# Designing a minibinder against a PemK/MazF family toxin

The surface covered by the binder spans several strands, the loops between them and the C-terminal end of a type II toxin-antitoxin system PemK/MazF family toxin from the Parcubacteria group. It mixes charged, polar and aromatic side chains.

Target sequence: MKKEFDAWNSQKKNLGDSGKKAYAYPREVWWCALGVNVGAEVDGKNENFERPVLVVRVYNKETMLVLPITSKEKLDGFHYEIQIQAKNSKTEEEYTKPVWIKLTQARVISNNRLLRKVDTVNQSEFDRVVEAFRIYT

Starting binder, 72 residues: DEDDWDDDDAYEFLQMLFAMAKVMAKNGVSEEDFQKFLKFMMKLFKEGGEDIDEIMKELYKFFIELLEKAKQ

Here is the predicted structure of the unmutated complex.
Amino acid sequence: MKKEFDAWNSQKKNLGDSGKKAYAYPREVWWCALGVNVGAEVDGKNENFERPVLVVRVYNKETMLVLPITSKEKLDGFHYEIQIQAKNSKTEEEYTKPVWIKLTQARVISNNRLLRKVDTVNQSEFDRVVEAFRIYT
Amino acid sequence: DEDDWDDDDAYEFLQMLFAMAKVMAKNGVSEEDFQKFLKFMMKLFKEGGEDIDEIMKELYKFFIELLEKAKQ
């Protein structure tokens, strides 16, 4: 599938020009504008180039290490299953769903890419994710 | 569930394979054992063929076994 680099470039300019800053903390799940990236790198989805991420570490207020998330079930240990609180966009009802953390796709991002917070993973579940991630560090 | 949560990344398998190879090299997995891993991967694709999720599950198990062996 041909990647939409030009459309992403336009959105990237808007993100860079924004004066509004979001600040995330470890264990938080956020929708992020990951954009269109090179080759096997994980892209954002839909027309807004979005994908949820788990914040693993904040290096300073403006940069952080994240792990991308997929809702497609994975059976291997390259992914780690967690439960998150999501909200139905039509009814606004909250519900719990499983998602899978991509342990091999860690990325450092700017807080300018943060769009909206989804959930905060509890400490014990987060600690298990970080332990599973350690093999790839 | 929302479709925008789905994952359609076409090249994720290659990225995971490269990540495994890097980890095995860093942890001292022998060339002989790495070749056994590659042969096992080829066998899984030939015999299991089209169930990528099951193939990745089995590859991960062998990957962990090789890392544990290299620690000894």

All structures and binding effects here are computed, and none is measured. Each variant edits the binder and is compared with the working design, the best one so far. At first this is the starting binder, which has no reliable predicted placement on the target.

## The binder's loops and helices

Does the variant with E2→K in the N-terminal loop and D53→F in helix 3 weaken or strengthen association with the target? Neither original residue has a known partner. The prediction is that it weakens it. Two negative charges are gone, but the binder still finds no dependable position, so contacts cannot explain the drop. The edits are discarded.

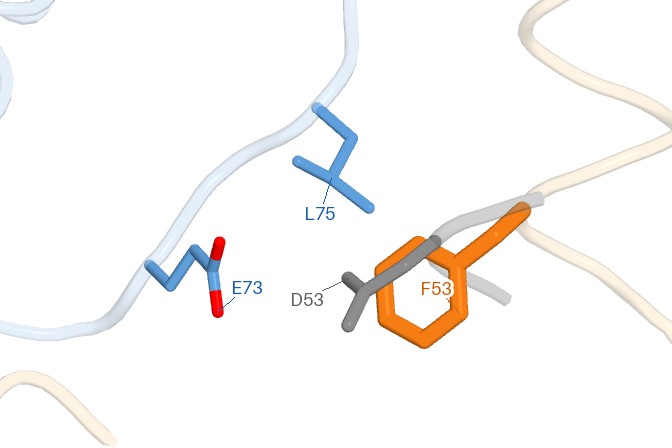
D53→F near target E73 and L75, with the old side chain in gray, the new one in orange and target residues in blue. Only one of the repeated predictions is pictured each time, with dashes for its possible hydrogen bonds; only those that persist from model to model count as bonds in the text.

How is the favourability of binding affected by D8→W in the N-terminal loop and M56→L in helix 3, two more positions without defined contacts? In the model it goes down. The placement remains uncertain, leaving no structural explanation, and the starting binder stays.

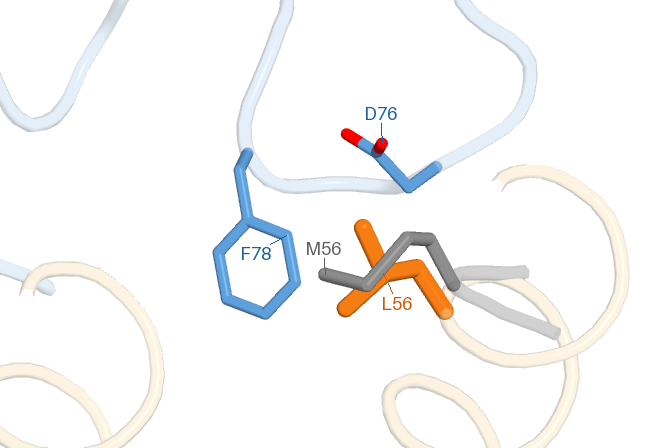
M56→L near target D76 and F78.

Do A19→V in helix 1 and Y60→L in helix 3, both still without assigned partners, reduce affinity? Yes, predicted affinity falls. Both new side chains are branched and nonpolar, but without a trustworthy complex their fit cannot be judged. Neither is kept.

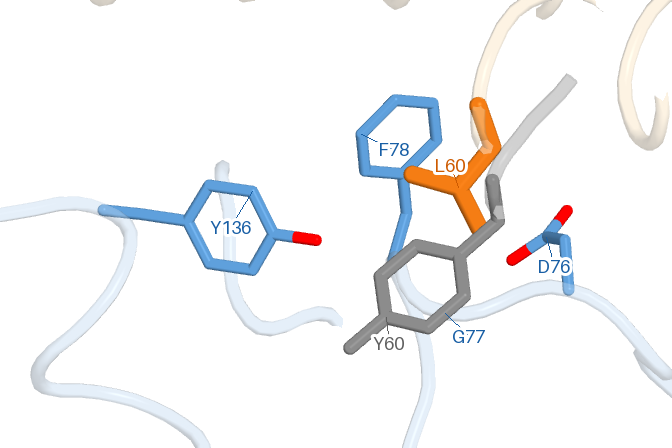
Y60→L near target D76, G77, F78 and Y136.

Is it true that W5→M in the N-terminal loop and Y60→N would leave binding unaffected? The contacts of both aromatic residues are unknown at this point. No, binding is expected to drop. The variant is also unplaced, so the cause is unclear, and it is set aside.

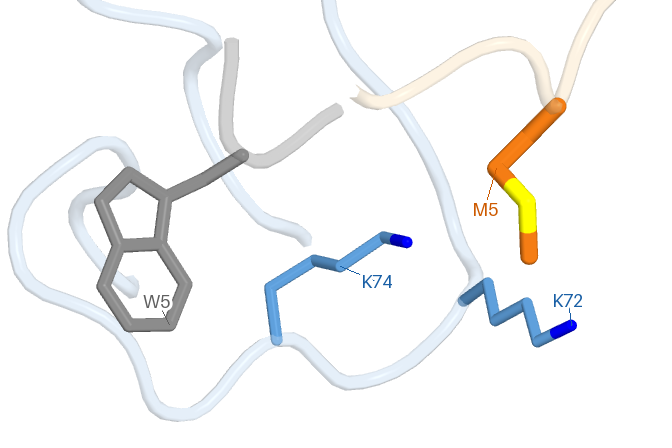
W5→M near target K72 and K74, with the old binder superimposed on the new pose.

If we swap in E12→D and Q15→S in helix 1 along with Y60→H, none of which has established contacts, does the binder hold on any differently? Yes, it is predicted to hold on better, and this becomes the working design. A credible placement now appears. H60 lies against target G77 and F78 and hydrogen-bonds to the G77 backbone and Y136. D12 rests on target A40, while S15 has no lasting partner. Histidine plausibly suits this site by combining a flat ring with hydrogen-bonding nitrogens, though the three edits share the credit.

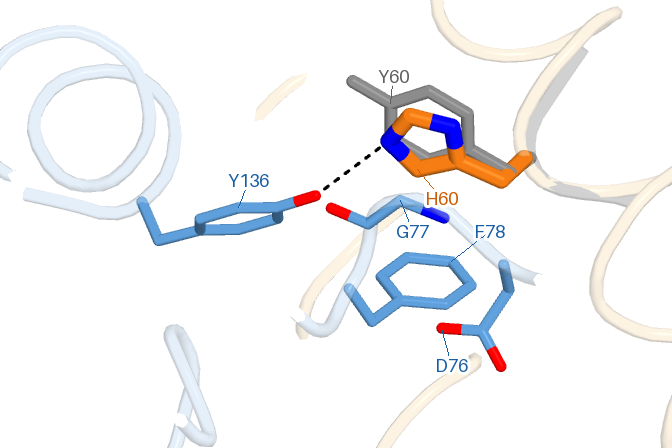
Y60→H near target D76, G77, F78 and Y136.

## The helices against target L75, F78 and Y136

Would you expect M20→E and K57→H to destabilise the complex? M20 in helix 1 lies on target F78, and K57 in helix 3 on target L75. Yes, the complex is predicted to be greatly destabilised, and the edits are dropped. The binder loses its defined placement. A carboxylate beside the nonpolar ring of F78 may be costly, although histidine could also contribute.

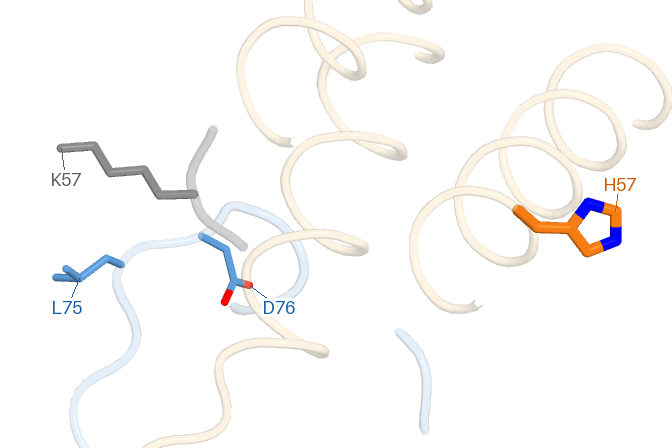
K57→H near target L75 and D76, with the variant superimposed on the earlier design's pose.

Does the variant with V23→G and D53→E weaken or strengthen association? V23 in helix 1 sits against target Y136, and D53 against target L75. It weakens the predicted association sharply and is rejected. No reliable placement survives. Glycine removes a nonpolar contact and tends to loosen helices, which offers one explanation, but the longer acid at 53 cannot be cleared.

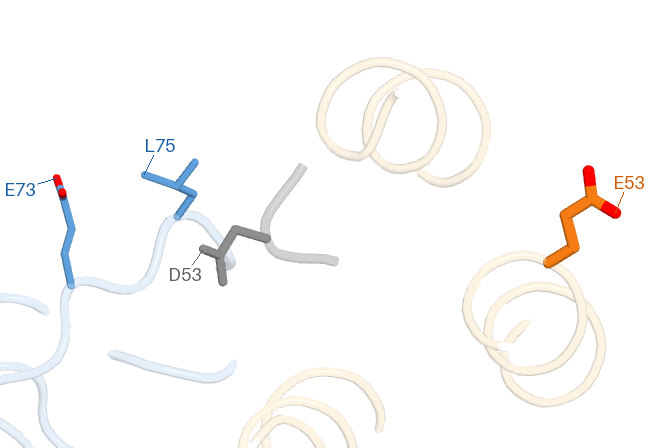
D53→E near target E73 and L75, with the variant superimposed on the earlier design's pose.

## The N-terminal loop and the interface edges

How is the favourability of binding affected by W5→M and K26→N? W5 nestles among target residues including W31, P52, I84 and V118, and its backbone hydrogen-bonds to S71. K26 in helix 1 hydrogen-bonds to the backbone of target T137. Computed favourability goes down, so the working design stays. The placement becomes uncertain. Asparagine may be too short to reach T137, or the loss of the ring may matter in this arrangement.

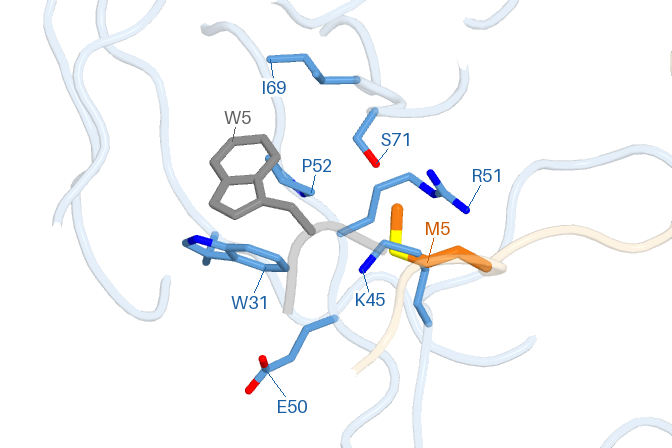
W5→M near target W31, R51, P52, I69 and S71, with the variant superimposed on the earlier design's pose.

Do the loop edits D3→M and D4→Y reduce affinity? D3 has no persistent contact, while the D4 backbone hydrogen-bonds to target K45. No, predicted affinity stays about the same, and neither is adopted. M3 settles on target W31 and Y4 grazes S71. Binder D7 and D12 gain salt bridges to target K102 and K74 respectively, while D9 loses its bridge to K74. The loop seems to trade one set of contacts for another.

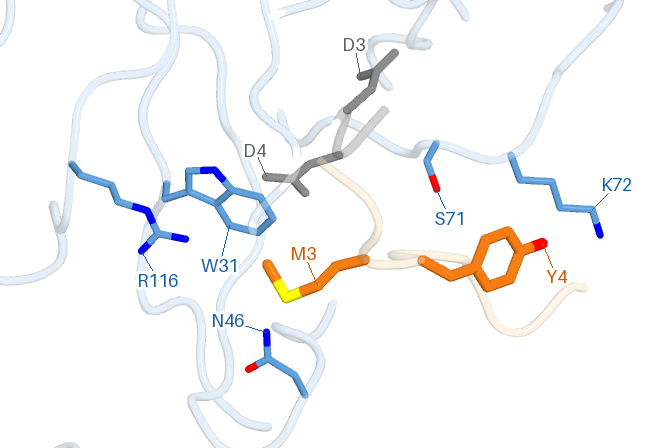
D3→M and D4→Y near target W31, N46, S71, K72 and R116, with the old binder superimposed on the new pose.

Is it true that D6→L, K57→L and F63→L would leave binding unaffected? D6 in the loop brushes target K45 and S71, K57 rests on L75, and F63 in helix 3 lies on I135 and Y136. Yes, modelled binding is essentially unaffected, and the working design stands. The L6 backbone hydrogen-bonds to target K45, L57 only skims L75 and D76, and L63 turns to F78. Leucine apparently preserves enough nonpolar contact at 63.

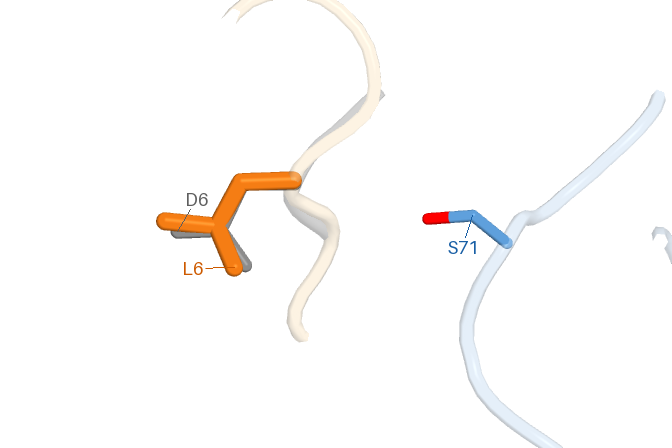
D6→L near target S71.

If we swap in D3→I, D4→L and L67→F, does the binder hold on any differently? D3 has no regular partner, the D4 backbone bonds to target K45, and L67 in helix 3 lightly touches target I135. Yes, it is predicted to lose much of its hold, and the variant is discarded. Its position is no longer defined. Since other uncharged residues were tolerated at 3 and 4, suspicion leans toward the bulky ring at 67, though it is not tested alone.

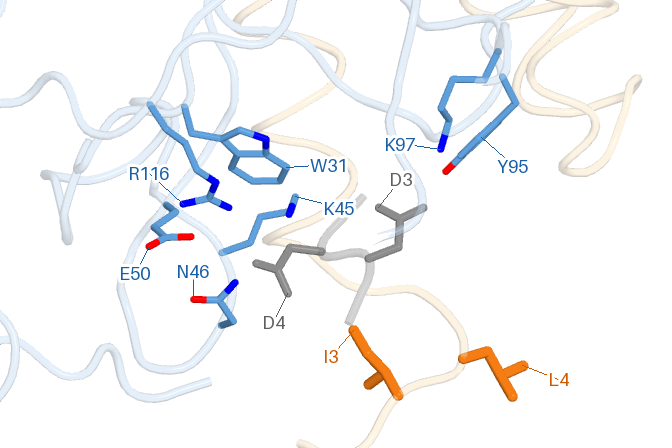
D3→I and D4→L near target W31, K45, N46, Y95 and K97, with the variant superimposed on the earlier design's pose.

## The face of helix 1

Would you expect Y11→E and M16→A to destabilise the complex? Y11 lies against target K74, D76 and H79 and hydrogen-bonds to D76, while M16 rests on target F78. No, the complex is predicted to be far more stable, and both edits enter the working design.

The binder shifts. A16 still meets target F78, while E11 forms a salt bridge with K3 and touches A40, despite the like charge of D43 nearby. Binder D12 gains a salt bridge to target K74, S15 a hydrogen bond to T104, and L14 a contact with A40, while D53 stops packing against L75. Removing two large side chains may let the helix seat more comfortably.

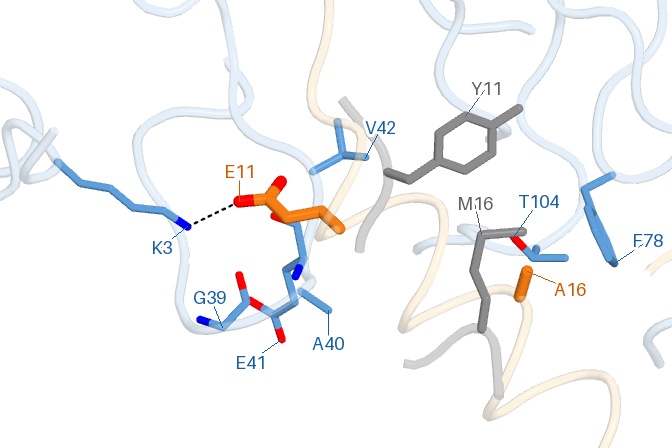
Y11→E and M16→A near target K3, A40, F78 and T104, with the old binder superimposed on the new pose.

Does the variant with A19→V and M56→L weaken or strengthen association? A19 sits against target T104, and M56 against target D76 and F78. It greatly weakens the computed association and is not kept. The binder again lacks a dependable placement. Valine may crowd a spot that only has room for alanine, and it is less suited to a helix, but leucine's part is not separated out.

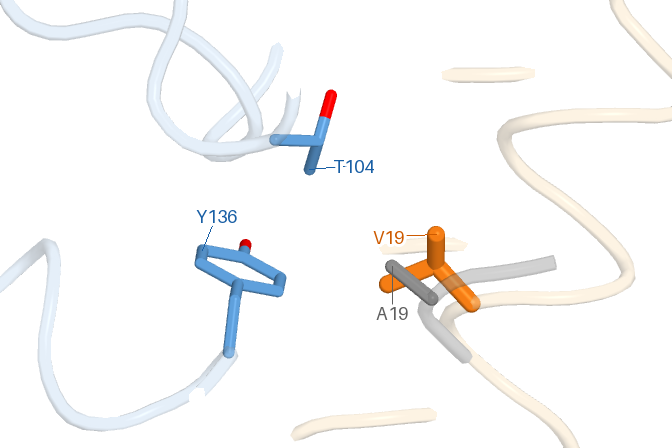
A19→V near target T104 and Y136.

How is the favourability of binding affected by S15→Y and M20→S? S15 hydrogen-bonds to target T104 and Q105, and M20 lies on target F78. Predicted favourability goes up, and both edits join the working design. Y15 rests against target Q105 without those hydrogen bonds, and S20 only brushes F78. The binder shifts again: W5 gains contact with target W31, P52 and I69, while E11 and L14 leave A40 and E11 moves away from D43. The gain may come from this reseating as much as from either side chain.

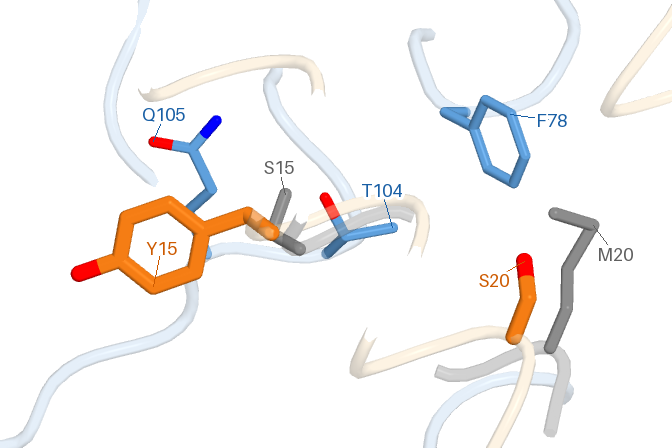
S15→Y and M20→S near target F78, T104 and Q105.

## The acidic loop and the flanks of the helices

Do the loop edits D3→N and D51→S reduce affinity? D3 now hydrogen-bonds to target Y95 and, through its backbone, to S71, while D51 has no stable contact. No, they leave predicted affinity about as it is, and neither is retained. Neither N3 nor S51 engages the target consistently, which suggests that the bonds made by D3 are dispensable.

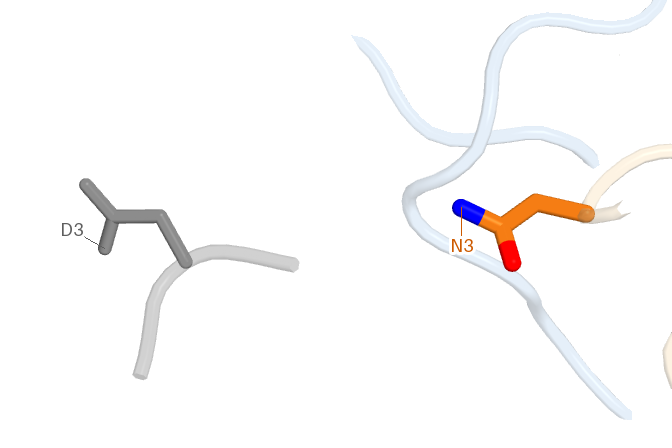
D3→N, with the old binder superimposed on the new pose and no target residue close enough to draw.

Is it true that D8→E and M56→L would leave binding unaffected? D8 has no steady partner, and M56 lies on target D76 and F78. Yes, expected binding is essentially unchanged, so the working design stays. L56 keeps those contacts, and E8 reaches salt bridges with target R51 and K102 and a hydrogen bond with T70. However, the binder shifts and W5 leaves target W31, P52 and I69, perhaps cancelling the gain. Leucine's tolerance here points toward A19→V as the earlier problem.

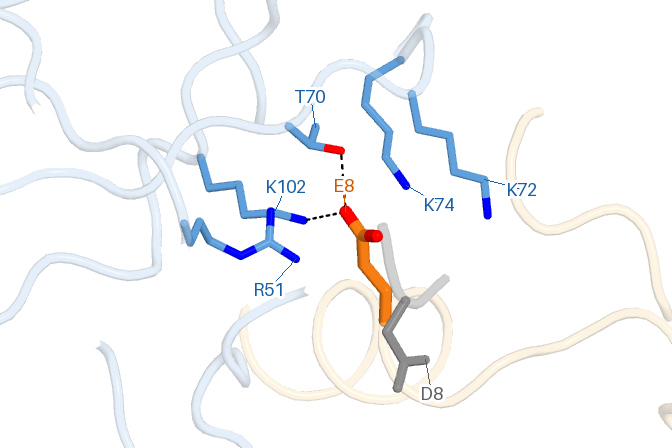
D8→E near target R51, T70, K72, K74 and K102.

If we swap in D4→Y and W5→M, does the binder hold on any differently? D4 grazes target S71, while W5 lies against W31, P52, I69, T70 and S71. Not really; the modelled hold is much as before, and the edits are left out. M5 only skims target S71, to which the Y4 backbone now hydrogen-bonds. Binder Y15 gains contact with target T104, and D12 loses a hydrogen bond to H79. The tryptophan appears less important in this design than its contacts suggest.

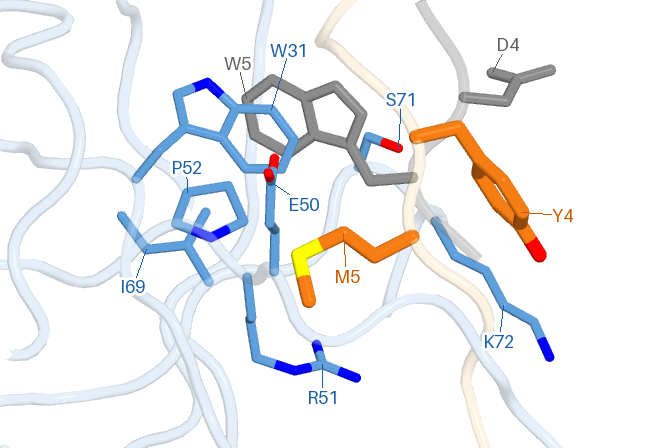
D4→Y and W5→M near target W31, R51, P52, I69 and S71.

Would you expect D3→Y and W5→T to destabilise the complex? D3 bonds to target S71 and Y95, and W5 occupies the patch around W31 and P52. No, predicted stability stays about the same, and the working design is unchanged. Y3 moves onto target W31, P52, I84, A86, K97 and V118, while the T5 backbone bonds to S71. One ring seems able to stand in for another on this patch.

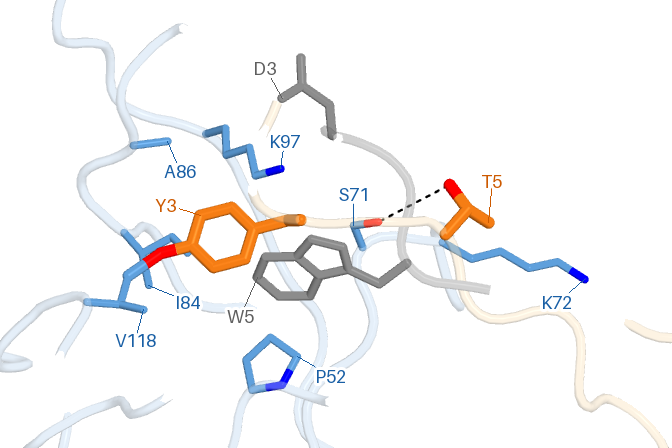
D3→Y and W5→T near target P52, S71, I84, K97 and V118, with the old binder superimposed on the new pose.

Does the variant with Y15→S, D53→E and M56→L weaken or strengthen association? Y15 rests on target Q105, D53 brushes E73 and L75, and M56 lies on D76 and F78. It weakens the predicted association severely and is rejected. Yet S15 still touches target Q105 and adds a hydrogen bond to T104, while E53 and L56 keep their predecessors' contacts. The contacts therefore do not explain the fall. With leucine tolerated before, the lost tyrosine and the glutamate are the likelier causes.

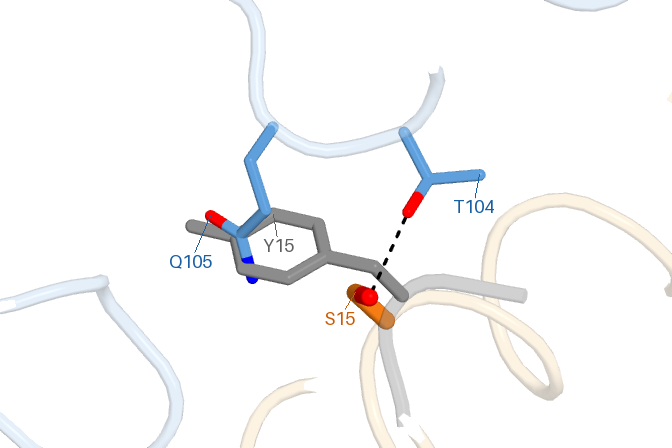
Y15→S near target T104 and Q105.

## What this surface wants from a binder

The best design carries Y11→E, E12→D, Q15→Y, M16→A, M20→S and Y60→H. It has a confidently modelled interface and is predicted to bind far better than the starting binder.

Final sequence: DEDDWDDDDAEDFLYALFASAKVMAKNGVSEEDFQKFLKFMMKLFKEGGEDIDEIMKELHKFFIELLEKAKQ

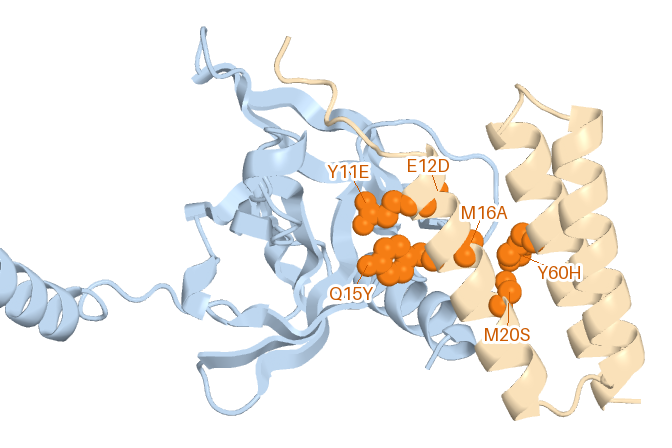
The whole final complex, with the target in pale blue, the binder in pale orange and side chains that differ from the start as orange spheres.

The predictions favour two helices covering target F78, I135 and Y136. On the binder, helix 1 supplies small nonpolar side chains at 16, 19 and 23, and helix 3 supplies larger ones at 56, 63 and 67. Histidine at 60 adds a ring that can also hydrogen-bond to the target G77 backbone. Tyrosine at 15 covers target Q105, and lysine at 26 reaches the T137 backbone. Glutamate at 11 and serine at 20 are favoured alongside their partner edits.

The models also favour acids at binder positions 7, 9 and 12, facing the basic cluster of target R51, K72, K74 and K102. The loop just before them is more forgiving. A ring at 3 or 5 can cover target W31 and P52 but seems optional in the best design, and extra salt bridges from position 8 bring no net predicted gain.

The predictions argue against added bulk at 19 or 67, acid at 20, glycine at 23, glutamate at 53 and a return to serine at 15. Each was tried only alongside other edits, so these cautions are inferences.